User: What surface does this antibody Fv cover on its target, a DUF6129 domain-containing protein from Chromatiaceae?

Target: MIESIQIQQIAEIVRRAGLNDQTLSMLREHFSDLHFSYCLDDELGADEPFLADEDFNLYLVDGRAHCLKLTRDPECATGLLLAEVEAHA

Starting Fv: VH: QVQLVQSGAEVKKPGASVKVSCKASGYTSNLRTIHWVRQAPGQGLEWMGRIVTYINLRKYAPRLQDRVTMTRDTSTSTVYMELSSLRSEDTAVYYCARLNGKGTMSLDVWGQGTTVTVSS VL: DVVMTQSPLSLPVTLGQPASISCKSSQSLLDDRGNTYLNWFQQRPGQSPRRLIYKVSNRASGVPDRFSGSGSGTDFTLKISRVEAEDVGVYYCMQSLYTPFTFGQGTRLEIK

In silico complex, binder last:
């Protein structure tokens, strides 16, 4: 389960600090009950992000079955997937 | 250059399971995302699902989601596709293919295919 | 699921002549960033599929320039300017914008 306030706090941290290893490490420390994953957004195709931003997309993930699945239901979510978006000119 | 080498042909009875492997060779540091596509005899191509290997993230075709499982072994650069409760209509050649994610969203490298025959 | 419809399904061509294959999608393949995710594959007899074209018109590495792709929105075309004997096989369009990825039925190209 992830609360909407947590999602907004995480998104703001990534907006300000960028999507990088240091930011991911800090997120894992601050939100130790959540799982954080990273990928390139291209790997996900047109799956609709839970929150879209200019430089990254945020997806909810369900890891309860020892594998990750995307979910749009915060009640089912055990973590977040932060997907890097390449900027366009 | 990357090659995808798949396990050999399988003959199965209805109700059994099959597990097909797909191993990267050559340039193995980036297995990335592997898709599975099958082709029944004389038929077209059907997408089965994919696994983003470095984060173990899976998505399956809705028609198959109750019967298909994709797994990985990063230490050997190998992915597996397992299809359970086999039926005669599962007779097909099964391909693994790598997604090129550099903004192309395309399957750039294909395995040689694995023939699975389901017959009583 | 996005339905991909190819025509013709069978394409006999005289060696050295042009060939054209149509692919239509049931919905637009254009994303919100201006990319269109339409792909073409060739499957020679007894072989795995091989990527020819990605994002409508970009030729994959090693694909001869006699192959070209065009189209937009929902209507796409693969052209072979001069068919050679090695071009015999089945050609598939595929959309990669939505999961599941979906393929056209295939167009079988034969030398007559």
């Amino acid at each position: 389960m992830i609360e909407s306030i947590q999602i907004q706090q995480i998104a703001e941290i990534v907006r300000r600090a960028g999507l990088n290893d240091q930011t991911l490490s800090m997120l894992r420390e601050h939100f130790s009950d959540l799982h954080f994953s990273y990928c390139l957004d291209d790997e996900l195709g047109a799956d609709e992000p839970f929150l879209a931003d200019e430089d990254f997309n945020l997806y909810l993930v369900d890891g309860r079955a020892h594998c990750l699945k995307l979910t749009r239901d915060p009640e089912c979510a055990t973590g977040l997937l932060l997907a890097e978006v390449e900027a366009h000119a | 250059q990357v090659q995808l080498v798949q396990s050999g042909a399988e003959v199965k009875k209805p109700g059994a399971s099959v597990k097909v492997s797909c191993k990267a060779s050559g340039y193995t540091s980036n297995l990335r995302t592997i898709h599975w596509v099958r082709q029944a005899p004389g038929q077209g191509l059907e997408w089965m699902g994919r696994i983003v290997t470095y984060i173990n993230l899976r998505k399956y075709a809705p028609r198959l989601q109750d019967r298909v499982t994709m797994t990985r072994d990063t230490s050997t650069s190998t992915v597996y596709m397992e299809l359970s409760s086999l039926r005669s209509e599962d007779t097909a050649v099964y391909y693994c293919a790598r997604l090129n994610g550099k903004g192309t969203m395309s399957l750039d490298v294909w395995g040689q295919g694995t023939t699975v025959t389901v017959s009583s | 699921d996005v339905v991909m419809t190819q025509s013709p399904l069978s394409l006999p061509v005289t060696l050295g002549q042009p060939a054209s294959i149509s692919c239509k999608s049931s919905q637009s393949l254009l994303d919100d960033r201006g990319n269109t995710y339409l792909n073409w594959f060739q499957q020679r007899p007894g072989q795995s599929p091989r990527r020819l074209i990605y994002k409508v018109s970009n030729r994959a590495s090693g694909v001869p320039d006699r192959f070209s792709g065009s189209g937009s929105g929902t209507d796409f075309t693969l052209k072979i300017s001069r068919v050679e004997a090695e071009d015999v096989g089945v050609y598939y369009c595929m959309q990669s914008l939505y999961t599941p990825f979906t393929f056209g039925q295939g167009t079988r190209l034969e030398i007559k």

Advisor: It covers a short acidic helix, the loop after it and neighbouring strands. All structures and binding outcomes here are computed predictions, not measurements. HC and LC mark the binder's heavy and light chains, each numbered sequentially rather than by an antibody scheme.

User: I'm worried HC I55V might wreck binding. Should I be?

Advisor: Yes, binding is predicted to worsen. In CDR-H2, HC Ile55 rests against target Cys39 and Leu81. Valine is one carbon smaller and may fill that hydrophobic spot less well, though the mutant cannot be placed reliably. The starting design remains the current lead.

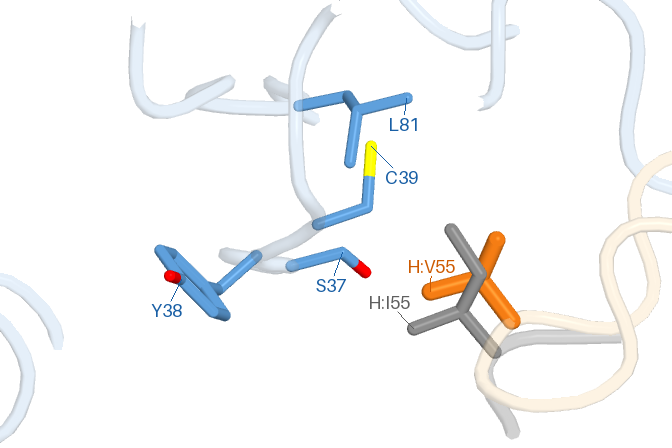
HC I55V near target Cys39 and Leu81, with the old side chain gray, the new one orange and target residues blue. Dashes in these pictures mark polar contacts in a single prediction; some don't hold up in repeat predictions, and the text doesn't count them.

User: If the HC M105R plus LC L97S mutant were made, would it lose grip?

Advisor: No, its predicted grip tightens, and it becomes the current lead. In CDR-H3, HC Met105 lies against target Gly45; arginine keeps that contact, hydrogen-bonds to the Gly45 backbone and reaches Ala46. In CDR-L3, LC Ser97 only grazes target Ala46, where leucine sits snugly. The smaller residue may make room for arginine, but neither mutation can take sole credit.

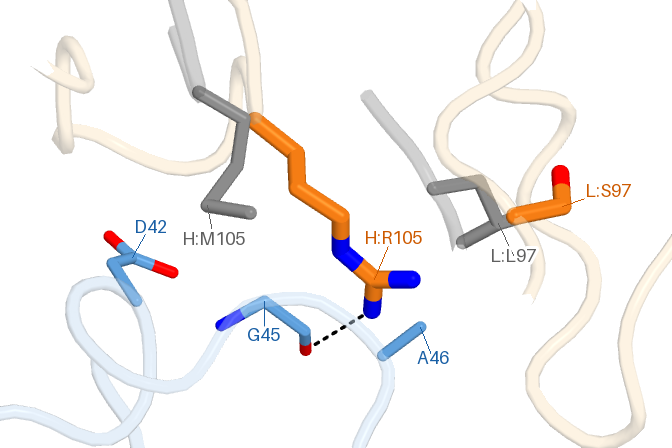
HC M105R and LC L97S beside target Asp42, Gly45 and Ala46.

User: I only have budget for mutants that improve binding. Does HC T33K with HC K102H qualify?

Advisor: It doesn't; predicted binding drops sharply. In the current lead, HC Thr33 of CDR-H1 hydrogen-bonds to target Glu43, backbone included, while the backbone of HC Lys102 in CDR-H3 bonds to target Asp42. The mutant has no trustworthy pose. Lysine may be too long to replace threonine's close bonds, though either mutation could contribute.

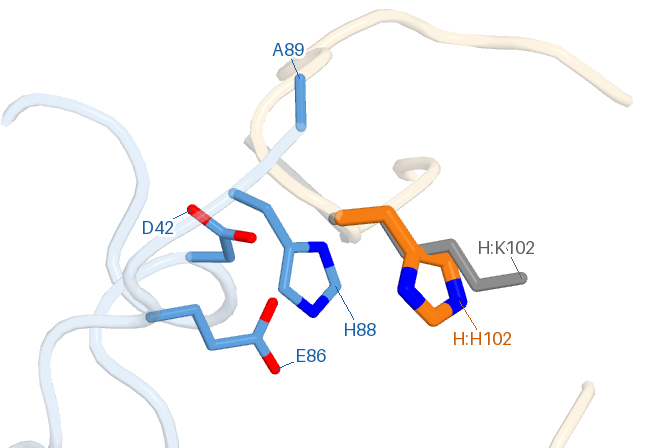
HC K102H with target Asp42, Glu86 and His88.

User: Is HC K102I an upgrade?

Advisor: No, a predicted downgrade. The backbone bond to target Asp42 disappears and the pose shifts, with isoleucine meeting target Leu19, Asn20, Asp21, Leu24 and Tyr38. HC Arg105 gains a salt bridge to target Asp42 but loses its Gly45 hydrogen bond and Ala46 contact, and HC Ile55 leaves target Cys39. The new contacts apparently fail to repay those losses.

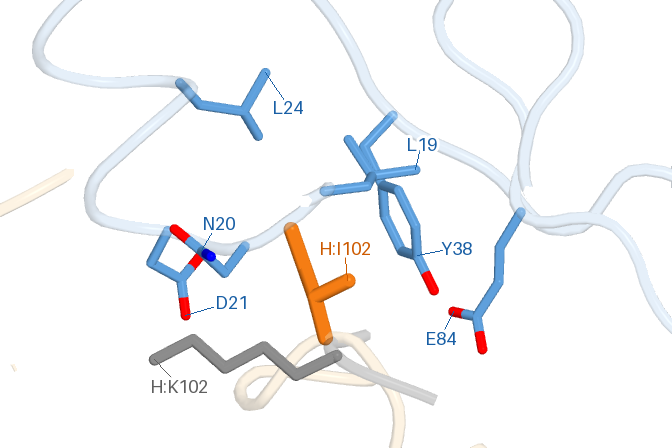
HC K102I near target Leu19, Leu24 and Tyr38, with the old binder laid onto the new pose.

User: If we make HC T33R and HC V52N, do we lose affinity?

Advisor: Yes, predicted affinity falls steeply. Both original residues engage target Glu43, HC Thr33 through hydrogen bonds and HC Val52 of CDR-H2 through packing. No dependable pose emerges, so I can only infer that a bulky arginine, a polar asparagine or both disturb that fit.

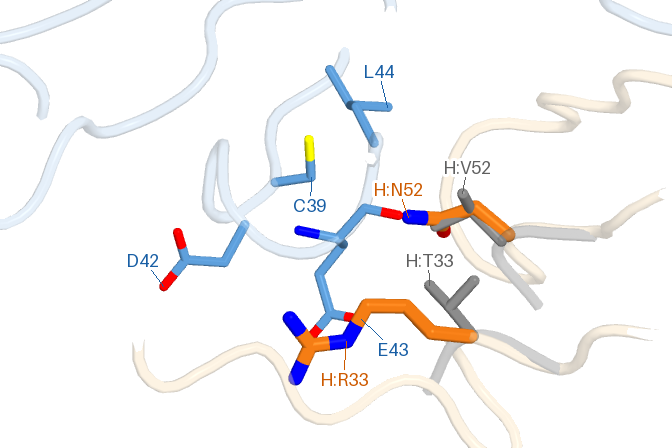
HC T33R and HC V52N laid onto the earlier pose, near target Cys39 and Glu43.

User: Is complex formation favoured or disfavoured by LC S97T?

Advisor: Neither; it is predicted to stay about the same. Both small hydroxyl side chains just brush target Ala46. Elsewhere, LC Arg33 gains a hydrogen bond to the backbone of target Asp53, without evident benefit. The current lead keeps serine.

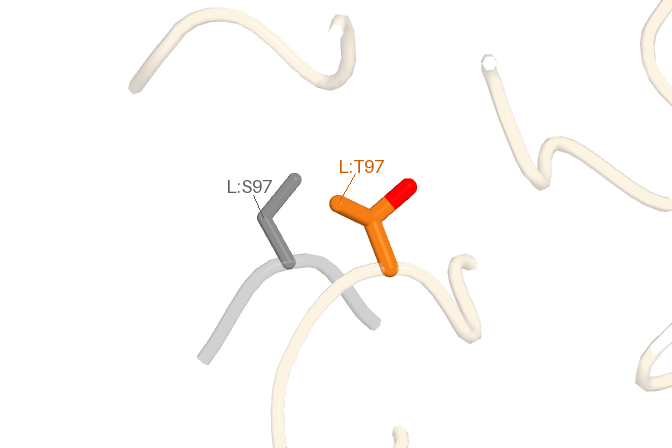
LC S97T, with no target residue near enough to draw.

User: Should I worry that LC S97I might wreck binding?

Advisor: Yes, binding is expected to weaken. Like serine, isoleucine hardly reaches target Ala46, and HC Arg105 now loses its own contact there. Since threonine is tolerated, the larger, greasier side chain may be unsettling that arginine.

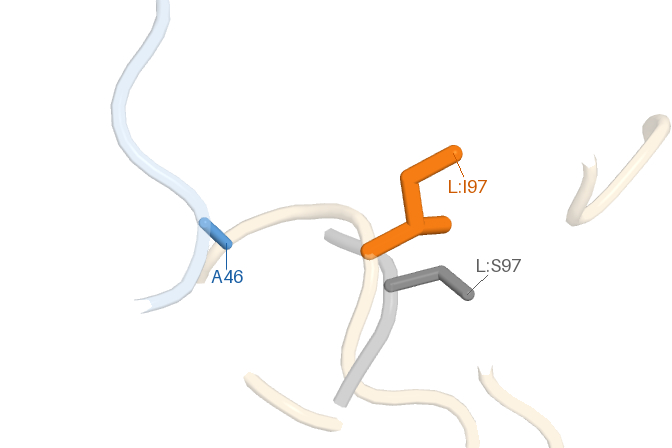
LC S97I beside target Ala46.

User: Would a mutant with HC R50Y and HC R105N lose grip?

Advisor: Yes, its modelled grip loosens. In CDR-H2, HC Arg50 forms a salt bridge with target Asp47, which tyrosine reduces to a hydrogen bond. HC Asn105 still touches target Gly45 but lacks arginine's backbone bond and Ala46 contact. Removing two positive charges from beside an acidic surface plausibly hurts, though their shares are unclear.

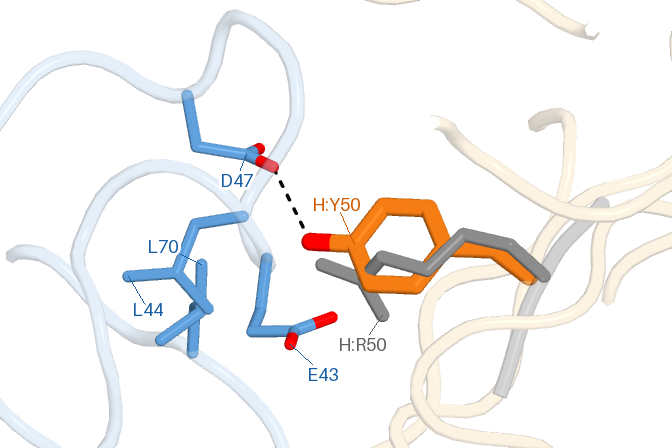
HC R50Y with target Glu43, Leu44, Asp47 and Leu70.

User: Does HC K102L with HC G103V qualify for my improvements-only budget?

Advisor: It doesn't; computed binding is far worse. HC Lys102 and Gly103 both bond to target Asp42 through their backbones. Glycine allows loop shapes that valine resists, so CDR-H3 may distort. Without a reliable pose that is conjecture, and leucine may also contribute.

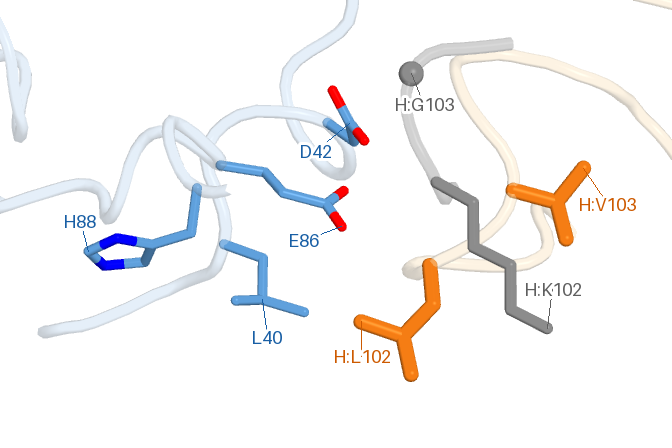
HC K102L and HC G103V near target Leu40, Asp42, Glu86 and His88.

User: Is HC R58I an upgrade?

Advisor: Yes, a large predicted upgrade, and it joins the current lead. At this CDR-H2 position, both residues lie against target Cys67 and pair backbone to backbone with target Leu68. What is new is a hydrogen bond from HC Asn56 to the backbone of target His66. Beta-branched isoleucine favours an extended backbone and may steady this segment, though the contacts alone hardly explain so large a gain.

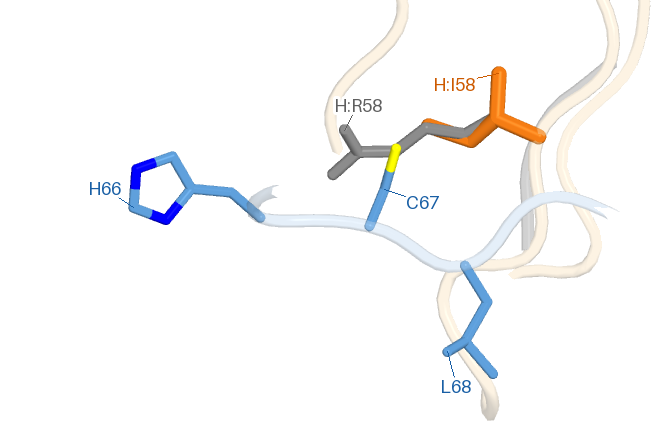
HC R58I alongside target His66, Cys67 and Leu68.

User: If we make HC N100T and HC K102R, do we lose affinity?

Advisor: No, predicted affinity is roughly kept. Neither asparagine nor threonine at HC position 100 in CDR-H3 makes lasting target contact. HC Arg102 retains a backbone bond to target Asp42 and also leans on Asp41 and Asp42. Such a conservative, charge-preserving swap may change little, and the current lead stays as it is.

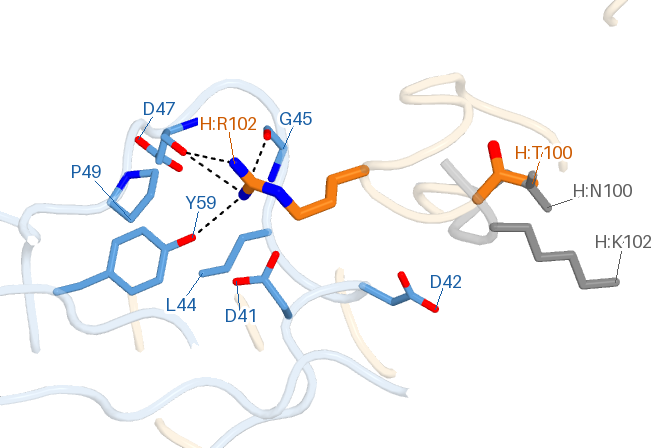
HC K102R and HC N100T near target Asp41 and Asp42, with the old binder laid onto the new pose.

User: Is complex formation favoured or disfavoured by HC L99N?

Advisor: Disfavoured, in the prediction. HC Leu99 of CDR-H3 sits against target Glu43, whereas asparagine bonds to the Asp42 backbone. HC Thr33 trades its bond to the Glu43 backbone for packing, HC Arg50 gains contacts with target Leu44, and LC Asp32 no longer sits near the like-charged target Glu48. Despite those gains, leucine's nonpolar support around target Glu43 seems to matter more.

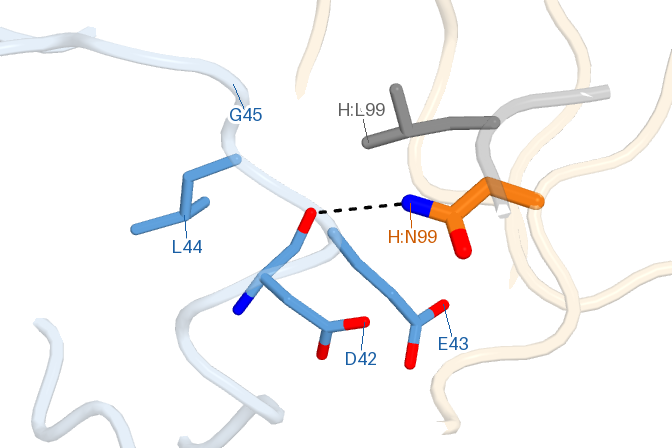
HC L99N beside target Asp42, Glu43, Leu44 and Gly45.

User: I'm worried about what LC S96I does to binding. Should I be?

Advisor: Yes, predicted binding declines. LC Ser96 of CDR-L3 skims target Ala46, while isoleucine makes no stable contact. HC Thr33 loses backbone-mediated bonds with target Glu43, and HC Ile58 loses its pairing with target Leu68. HC Arg50 gains a bond to target Leu44 and HC Arg105 a salt bridge to target Asp42, apparently not enough. The added bulk may disturb the heavy chain's seating.

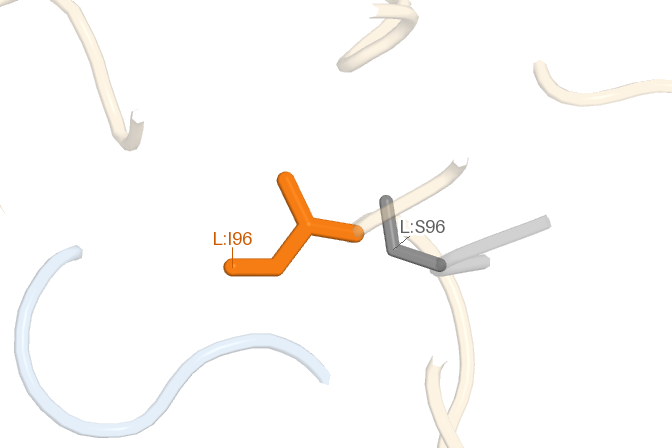
LC S96I, with no target residue within drawing range.

User: Would HC K102R together with LC L29V loosen the grip?

Advisor: Yes, the predicted grip loosens. Here HC Arg102 only grazes target Asp42, without lysine's backbone bond. LC position 29 in CDR-L1 has no steady target contact either way. As arginine is tolerated alongside HC N100T, valine may act indirectly, but the contacts don't settle it.

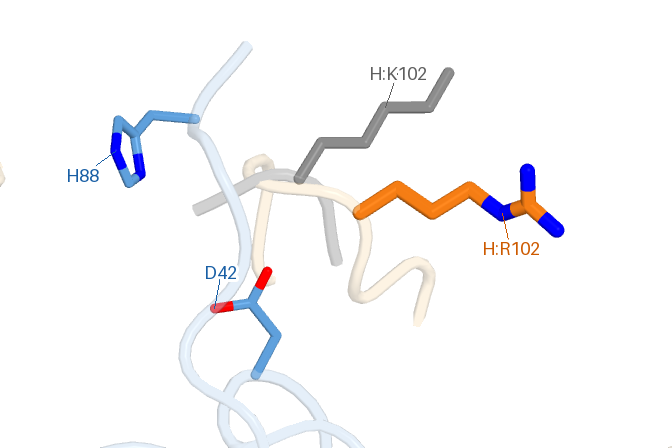
HC K102R near target Asp42 and His88.

User: With budget only for better binders, does HC L57V plus HC I58W qualify?

Advisor: It doesn't; predicted binding falls a long way. HC Leu57 of CDR-H2 spans target Leu68, Lys69 and Leu70, and the shorter valine misses Lys69. HC Trp58 touches target Cys67, Leu68 and Lys69 but gives up isoleucine's backbone pairing with Leu68. Lost alignment along the strand is a plausible cause, with either mutation potentially responsible.

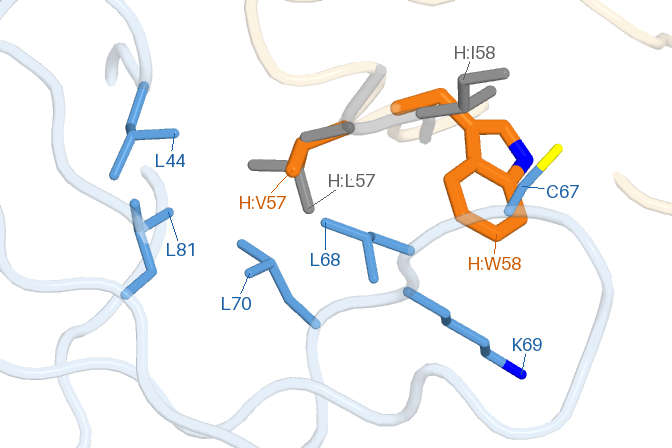
HC L57V and HC I58W against target Cys67, Leu68, Lys69 and Leu70.

User: Which design comes out best, and what does this target want?

Advisor: The best carries HC R58I, HC M105R and LC L97S. It is predicted to bind far better than the start, with a confidently modelled interface.

Final Fv: VH: QVQLVQSGAEVKKPGASVKVSCKASGYTSNLRTIHWVRQAPGQGLEWMGRIVTYINLIKYAPRLQDRVTMTRDTSTSTVYMELSSLRSEDTAVYYCARLNGKGTRSLDVWGQGTTVTVSS VL: DVVMTQSPLSLPVTLGQPASISCKSSQSLLDDRGNTYLNWFQQRPGQSPRRLIYKVSNRASGVPDRFSGSGSGTDFTLKISRVEAEDVGVYYCMQSSYTPFTFGQGTRLEIK

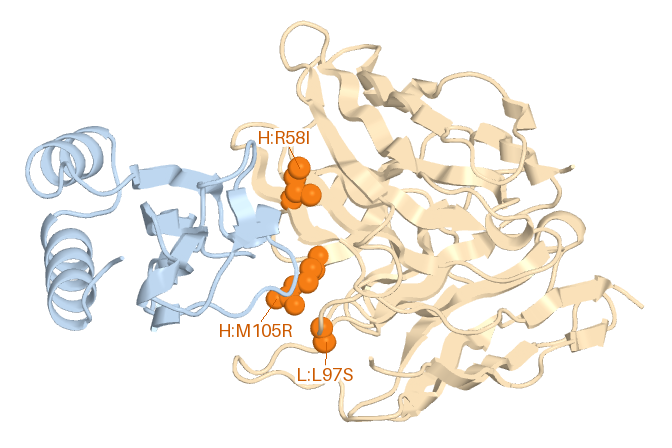
The whole final complex, with the target pale blue, the binder pale orange and side chains that differ from the start as orange spheres.

The predictions favour a heavy chain that engages two patches. On the acidic one, they favour positive side chains: HC Arg32 at target Glu43, HC Arg50 and Lys59 at target Asp47, and HC Arg105 over target Gly45 and Ala46. Target Glu43 also suits small, polar HC Thr33 with nonpolar HC Val52, aromatic Tyr54 and Leu99 around it, while HC Lys102 and Gly103 offer their backbones to target Asp42.

On the other patch, they favour medium-sized hydrophobic residues: HC Ile55 against target Cys39 and Leu81, HC Leu57 along target Leu68 to Leu70, and HC Ile58 beside target Cys67, its backbone paired with Leu68.

LC positions 96 and 97 fare best small and polar. The predictions argue against shortening HC Ile55, making HC Leu99 polar or making HC Lys102 hydrophobic. Paired mutations also caution against bulk at HC positions 33, 58 and 103. Extra contacts are not expected to help when they cost existing backbone hydrogen bonds.